Scientist: The target is a PilZ domain-containing protein from Azospirillum: MGLFDFLKTTVKDKDKKKAAGKPGARKAAGGSFITVDGKSFPLAAITTKGFATSSFDGSLIGGQNAKIAVTVDDAYGRFNFACTVMITEASTSKCVGAWTMLAPELEAVIRKYGQNKKAAGK

The starting nanobody, numbered sequentially along its chain, is: DVQLVESGGGLVQPGGSLRLSCAASGFISSLAVTGWFRQAPGKEREFIGAISKGNGFLWYAYSEKGRFTISRDNSKNTLYLQMNSLRPEDTAVYYCAATERGTRVFDDYEYWGQGTLVTVSS

The predicted pose of the binder on its target:
Amino acid sequence: MGLFDFLKTTVKDKDKKKAAGKPGARKAAGGSFITVDGKSFPLAAITTKGFATSSFDGSLIGGQNAKIAVTVDDAYGRFNFACTVMITEASTSKCVGAWTMLAPELEAVIRKYGQNKKAAGK
Amino acid sequence: DVQLVESGGGLVQPGGSLRLSCAASGFISSLAVTGWFRQAPGKEREFIGAISKGNGFLWYAYSEKGRFTISRDNSKNTLYLQMNSLRPEDTAVYYCAATERGTRVFDDYEYWGQGTLVTVSS
């Protein structure tokens, strides 16, 4: 199973979870999302290999590079960065990409984020 | 040698805000990461958040919930910690710390300030 299949498996859109019970705090803190050309799309997954969104607008295609900004702000971590990614799959429902270069400090932060999620969800 | 000096601590009411400063001096060109820690009475030292060189990468402790924001003024070699919605459990000595190694993102920082006390109480 490659990175593409792993990210697809972790992107499940059956969750009807309401917004957190703190609307004001959530709006002020934002959420976990990527930003592409000034538009934001919610993150479904982020790992040391790449990311996946839970929605998209189809504005990118597989095989292209794209500059994105990433914001993570949830129970398992809070960090942000900008980078260039390789888009591996994109449609009107999701965008999946891989990091082309991951700085050591960012790799460590993303790894800890994944460890925090695993510990909480087993 | 690297010297870090914190300031801005004091007594603040619950729900209040406070901004801490950390002035860095000496041979700071080799620093890769600068960040904030705190230690409450009787507890272990706790990572709050950090920023990498170039201001592109920010990360925070996953339990922080967005109340604290780190920023940096490179022209003054000063790191800031903006703390909002303060609670009595935020009472602690707050430390500025720095490291030359980008892989030290949550602990094992080499350089430490003497700390500034924040007391949240009515």

Colleague: All structures and binding effects here come from computation, not measurement.

Scientist: What does W59M do in the binder's CDR2?

Colleague: It gives a predicted loss. A flexible chain replaces a broad aromatic ring, but neither design has a reliable placement on the target, so contacts cannot explain why.

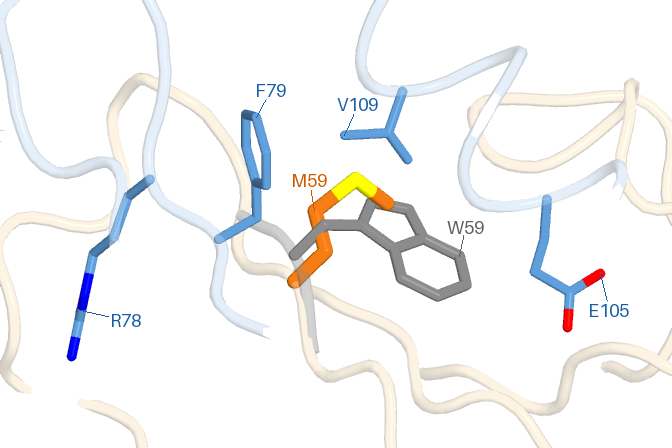
W59M with target R78, F79, E105 and V109, showing the old side chain in gray, the new in orange and target residues in blue. The close-ups each come from a single predicted structure, whose polar contacts are dashed; a bond that most other predictions lack is treated as absent in the text.

Scientist: And a positive charge there, W59R?

Colleague: That is also expected to hurt. The pose remains uncertain, though the two mutants together suggest that tryptophan's ring is useful. W59 stays.

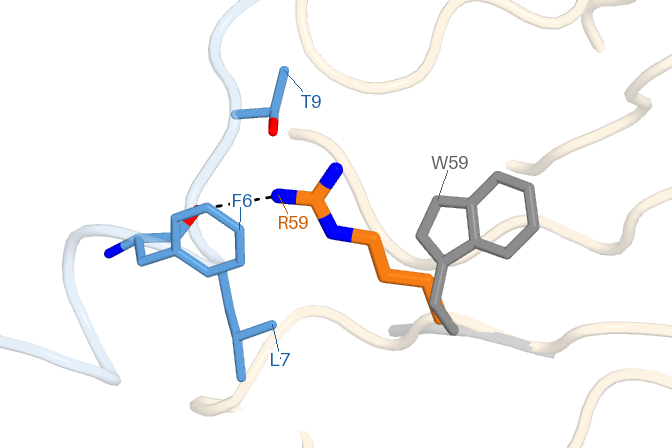
W59R in superposition, with target F6, L7 and T9.

Scientist: What about L58Y, next door?

Colleague: Predicted affinity is lower than for the start. Tyrosine adds bulk and a hydroxyl, but there is no dependable pose to show what they meet.

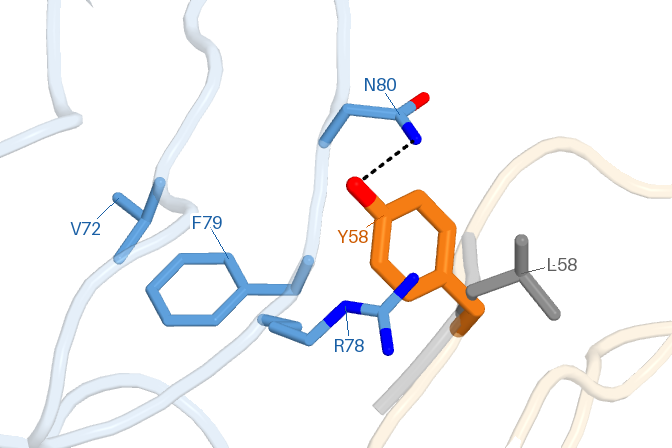
L58Y in superposition, with target V72, R78, F79 and N80.

Scientist: How does V105Y fare in the binder's CDR3?

Colleague: Predicted affinity is essentially unchanged. Neither the small valine nor the large tyrosine gives a settled pose, and the start remains the running best.

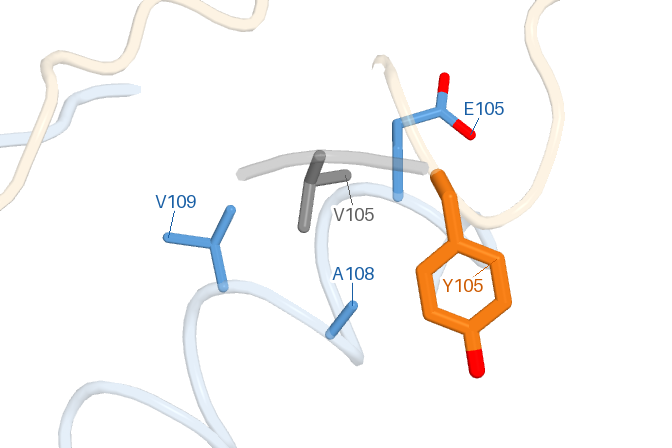
V105Y with target E105, A108 and V109.

Scientist: Back in CDR2, what about S52Y?

Colleague: It is expected to hurt. A large ring may be hard to fit in place of serine, but with both poses uncertain, that is a guess.

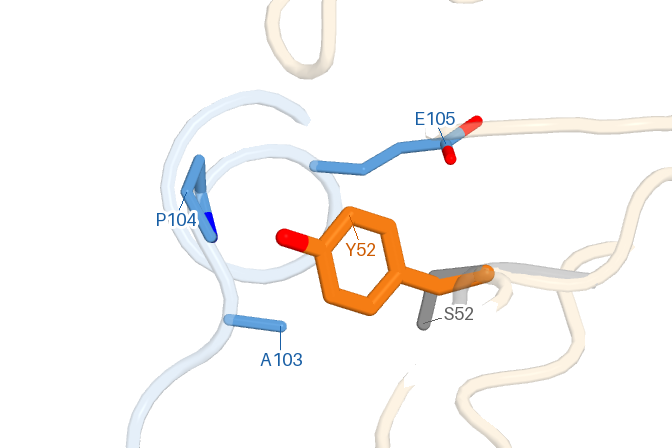
S52Y in superposition, with target A103, P104 and E105.

Scientist: And F57L, in the same loop?

Colleague: That brings a large predicted gain. The binder, previously without a clear pose, now sets L57 against target strand residues F79 and F81 and helix residues E105, L106 and V109. Both side chains are hydrophobic, so the smaller, branched leucine probably matches the shape of this mostly nonpolar patch better than a flat ring does. This mutant becomes the running best.

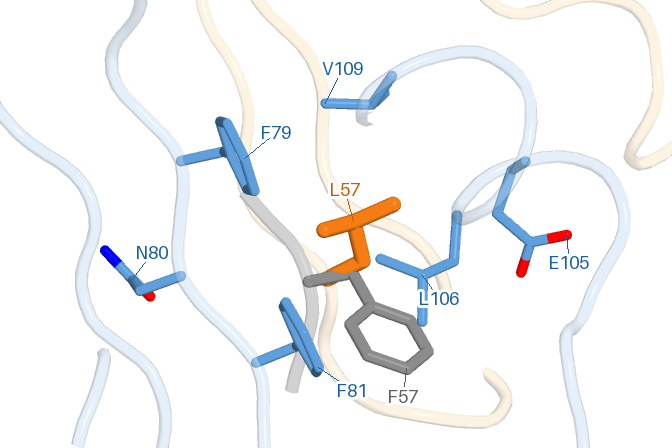
F57L in superposition, with target F79, N80, F81, E105, L106 and V109.

Scientist: With L57 in place, what does V105W do?

Colleague: The modelled interface deteriorates sharply. Binder V105 rests against E105 and A108 on the target helix, whereas the tryptophan mutant has no reliable pose. The space beside the helix may be too tight for it.

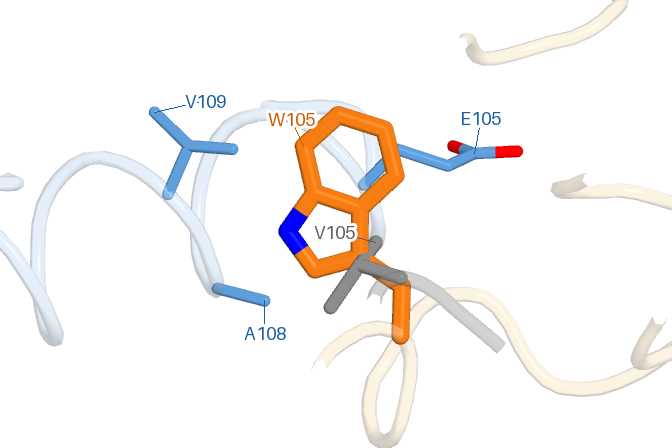
V105W with target E105, A108 and V109.

Scientist: What happens with L57H?

Colleague: Predicted affinity is far lower. Leucine's fit between the target's strand and helix gives way to an uncertain pose. Histidine's polar ring is presumably a poor partner for those oily side chains.

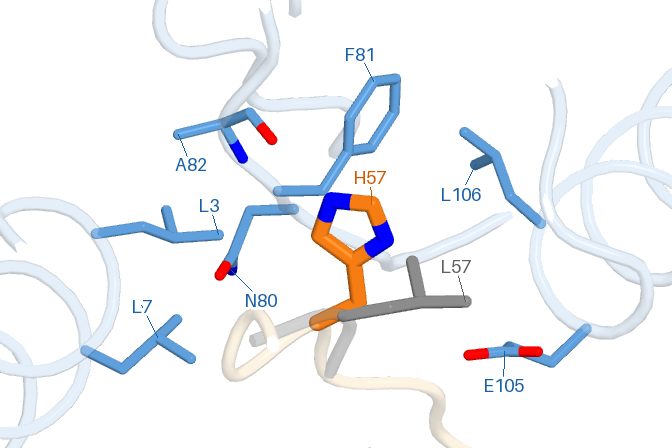
L57H in superposition, with target residues including N80, F81, E105 and L106.

Scientist: And L57K?

Colleague: It too gives a large predicted loss, with no trustworthy pose. Lysine might seem a match for target E105, but leucine's other partners are hydrophobic, and burying a charge among them is probably costly. L57 stays.

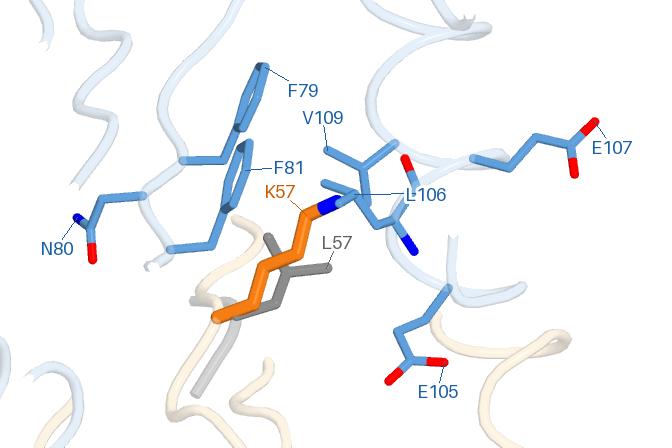
L57K in superposition, with target residues including F79, F81, E105, L106 and V109.

Scientist: How about S52V?

Colleague: That is expected to hurt badly. Binder S52 lies against target E105, and with valine the binder loses its defined placement. Taken with S52Y, this suggests that a small, polar side chain suits the spot beside the glutamate.

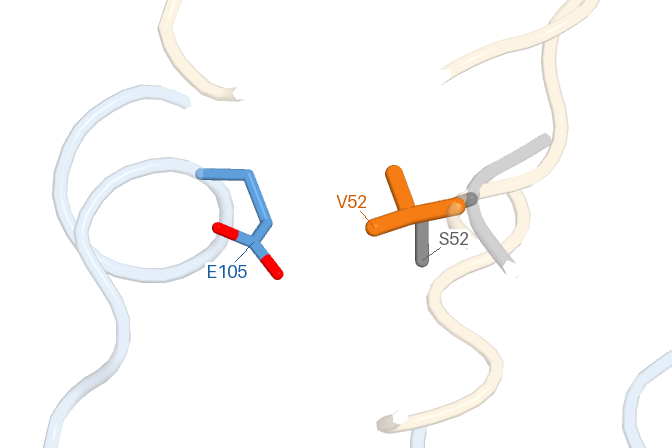
S52V with target E105.

Scientist: What does L58Y do now that the binder carries L57?

Colleague: The modelled interface deteriorates. Leucine and tyrosine both make a main-chain hydrogen bond with the backbone of target N80. Tyrosine also leans on N80, the pose shifts, and binder Y62 meets target A75. These added contacts don't explain the loss, but they show that touching more of the target need not help.

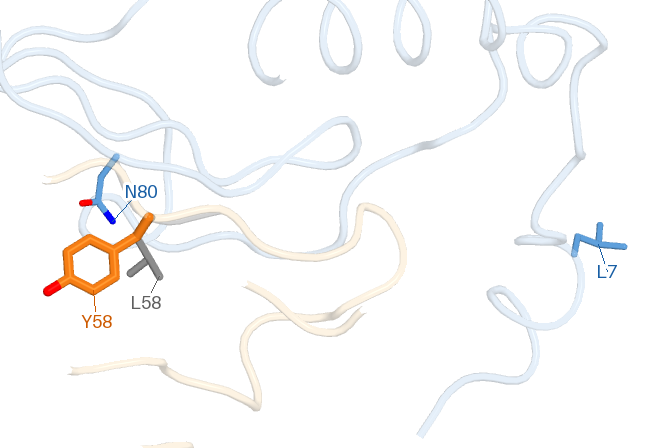
L58Y with target L7 and N80.

Scientist: Over in CDR1, what about A32R?

Colleague: Predicted affinity is higher. Alanine has no consistent contact with the target, while the long, positive arginine forms a salt bridge with target E105. A salt bridge between binder E64 and target R78 disappears, so the new pairing apparently outweighs it. R32 joins L57 in the running best.

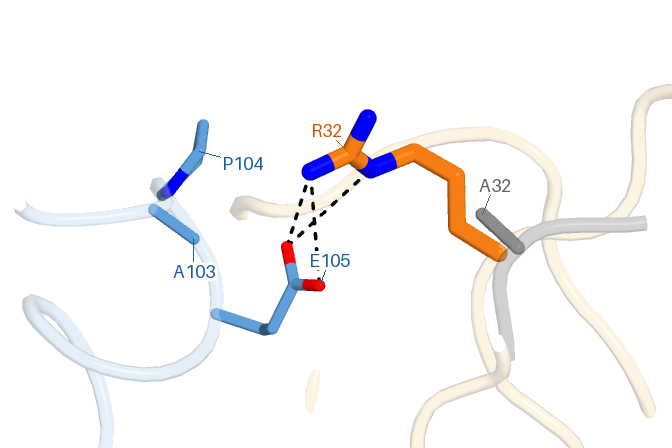
A32R with target A103, P104 and E105.

Scientist: What does G102A do in CDR3?

Colleague: It gives a predicted loss. Glycine's backbone hydrogen-bonds to the backbone of target E105, and alanine trades that bond for contact with target P104. The binder moves, its L58 settling against target N80 and its S52 leaving target E105. Glycine may allow a close approach or a loop shape that even a methyl group disturbs.

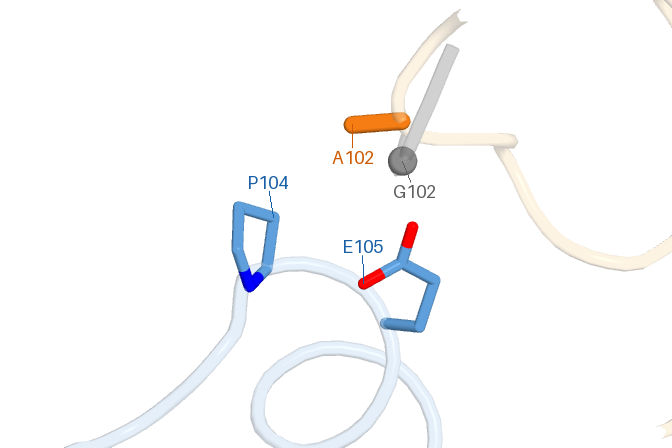
G102A in superposition, with target P104 and E105.

Scientist: And L57H, with R32 present in the binder?

Colleague: The modelled interface again deteriorates severely. Leucine still touches target F79, F81, E105, L106 and V109, while histidine leaves the pose unresolved. The arginine apparently cannot make up for losing that hydrophobic anchor.

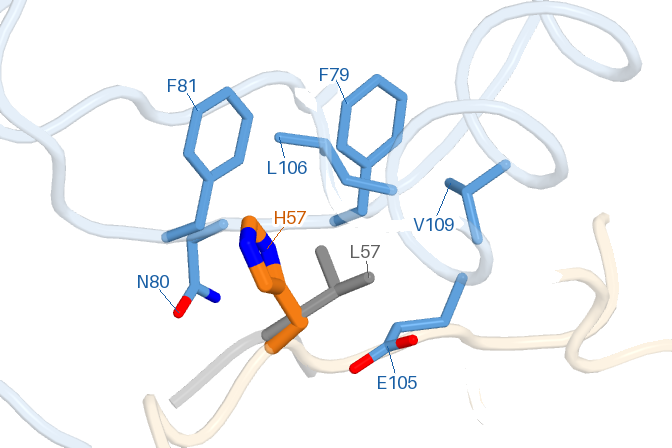
L57H in superposition, with target F79, N80, F81, E105, L106 and V109.

Scientist: How does V105P fare?

Colleague: It is expected to help. Valine touches target E105 and A108, whereas proline, in a shifted pose, touches target A108 and V109. Its compact ring plausibly suits these nonpolar helix residues, and its restricted backbone may steady CDR3. The running best now carries R32, L57 and P105.

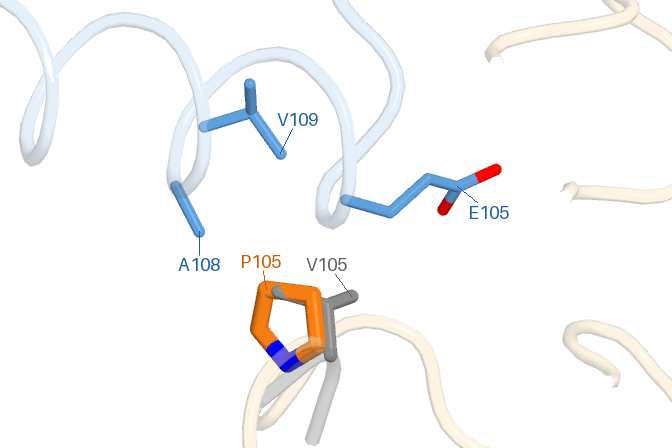
V105P in superposition, with target E105, A108 and V109.

Scientist: And P105S, at that same position?

Colleague: Predicted affinity is lower. Proline's contacts with target A108 and V109 vanish, and serine finds no lasting partner. As the pose shifts, binder R32 parts from target P104, binder L57 from target V109, and binder G102 loses its backbone bond to target E105. Binder S52 gains a hydrogen bond to target E105 and binder R104 meets target P104, but these seem not to compensate. P105 stays.

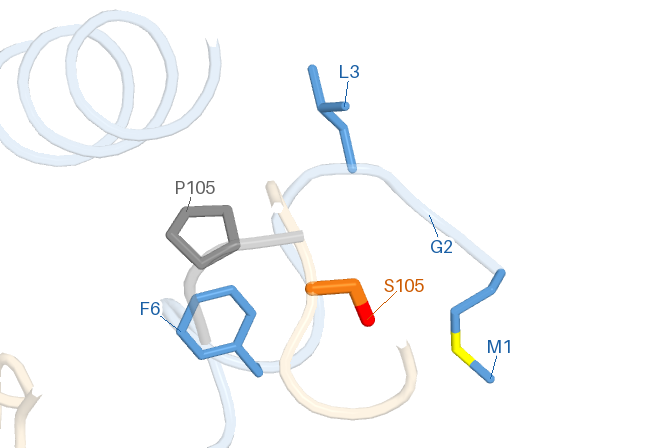
P105S in superposition, with target M1, G2, L3 and F6.

Scientist: Which design is best overall?

Colleague: The one combining A32R, F57L and V105P, with a confidently modelled interface and a large predicted gain over the start: DVQLVESGGGLVQPGGSLRLSCAASGFISSLRVTGWFRQAPGKEREFIGAISKGNGLLWYAYSEKGRFTISRDNSKNTLYLQMNSLRPEDTAVYYCAATERGTRPFDDYEYWGQGTLVTVSS

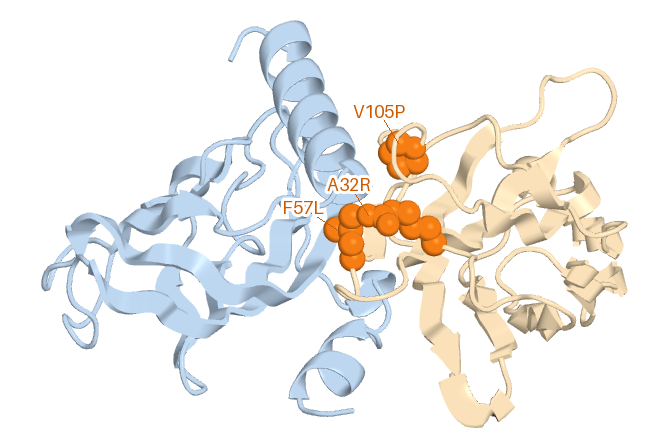
The whole final complex, with the target pale blue, the binder pale orange and the side chains that differ from the start as orange spheres.

Scientist: So what does this target want from a binder?

Colleague: Above all, the predictions favor a medium-sized aliphatic side chain, leucine, at binder position 57, against target F79, F81, L106 and V109. Along the target helix, they favor a compact nonpolar residue at binder position 105, with proline ahead of valine. Around target E105, they favor the binder's positive R32 for a salt bridge, small S52 for close contact and G102 for a backbone hydrogen bond.

In the final model, binder L58 and Y60 pair backbone to backbone with target strand residues N80 and R78, and binder W59 covers target F79 and V109. Binder F68 has a backbone hydrogen bond with target R78, binder Y62 touches target Y76 and N116, and binder F106 touches target V109 and K112, though no mutant tests these three or Y60.

On the binder, the predictions argue against phenylalanine, histidine or lysine at 57, bulkier residues at 52 or 102, tryptophan or serine at 105, tyrosine at 58, and methionine or arginine at 59. They favor a close match of shape and charge over added bulk.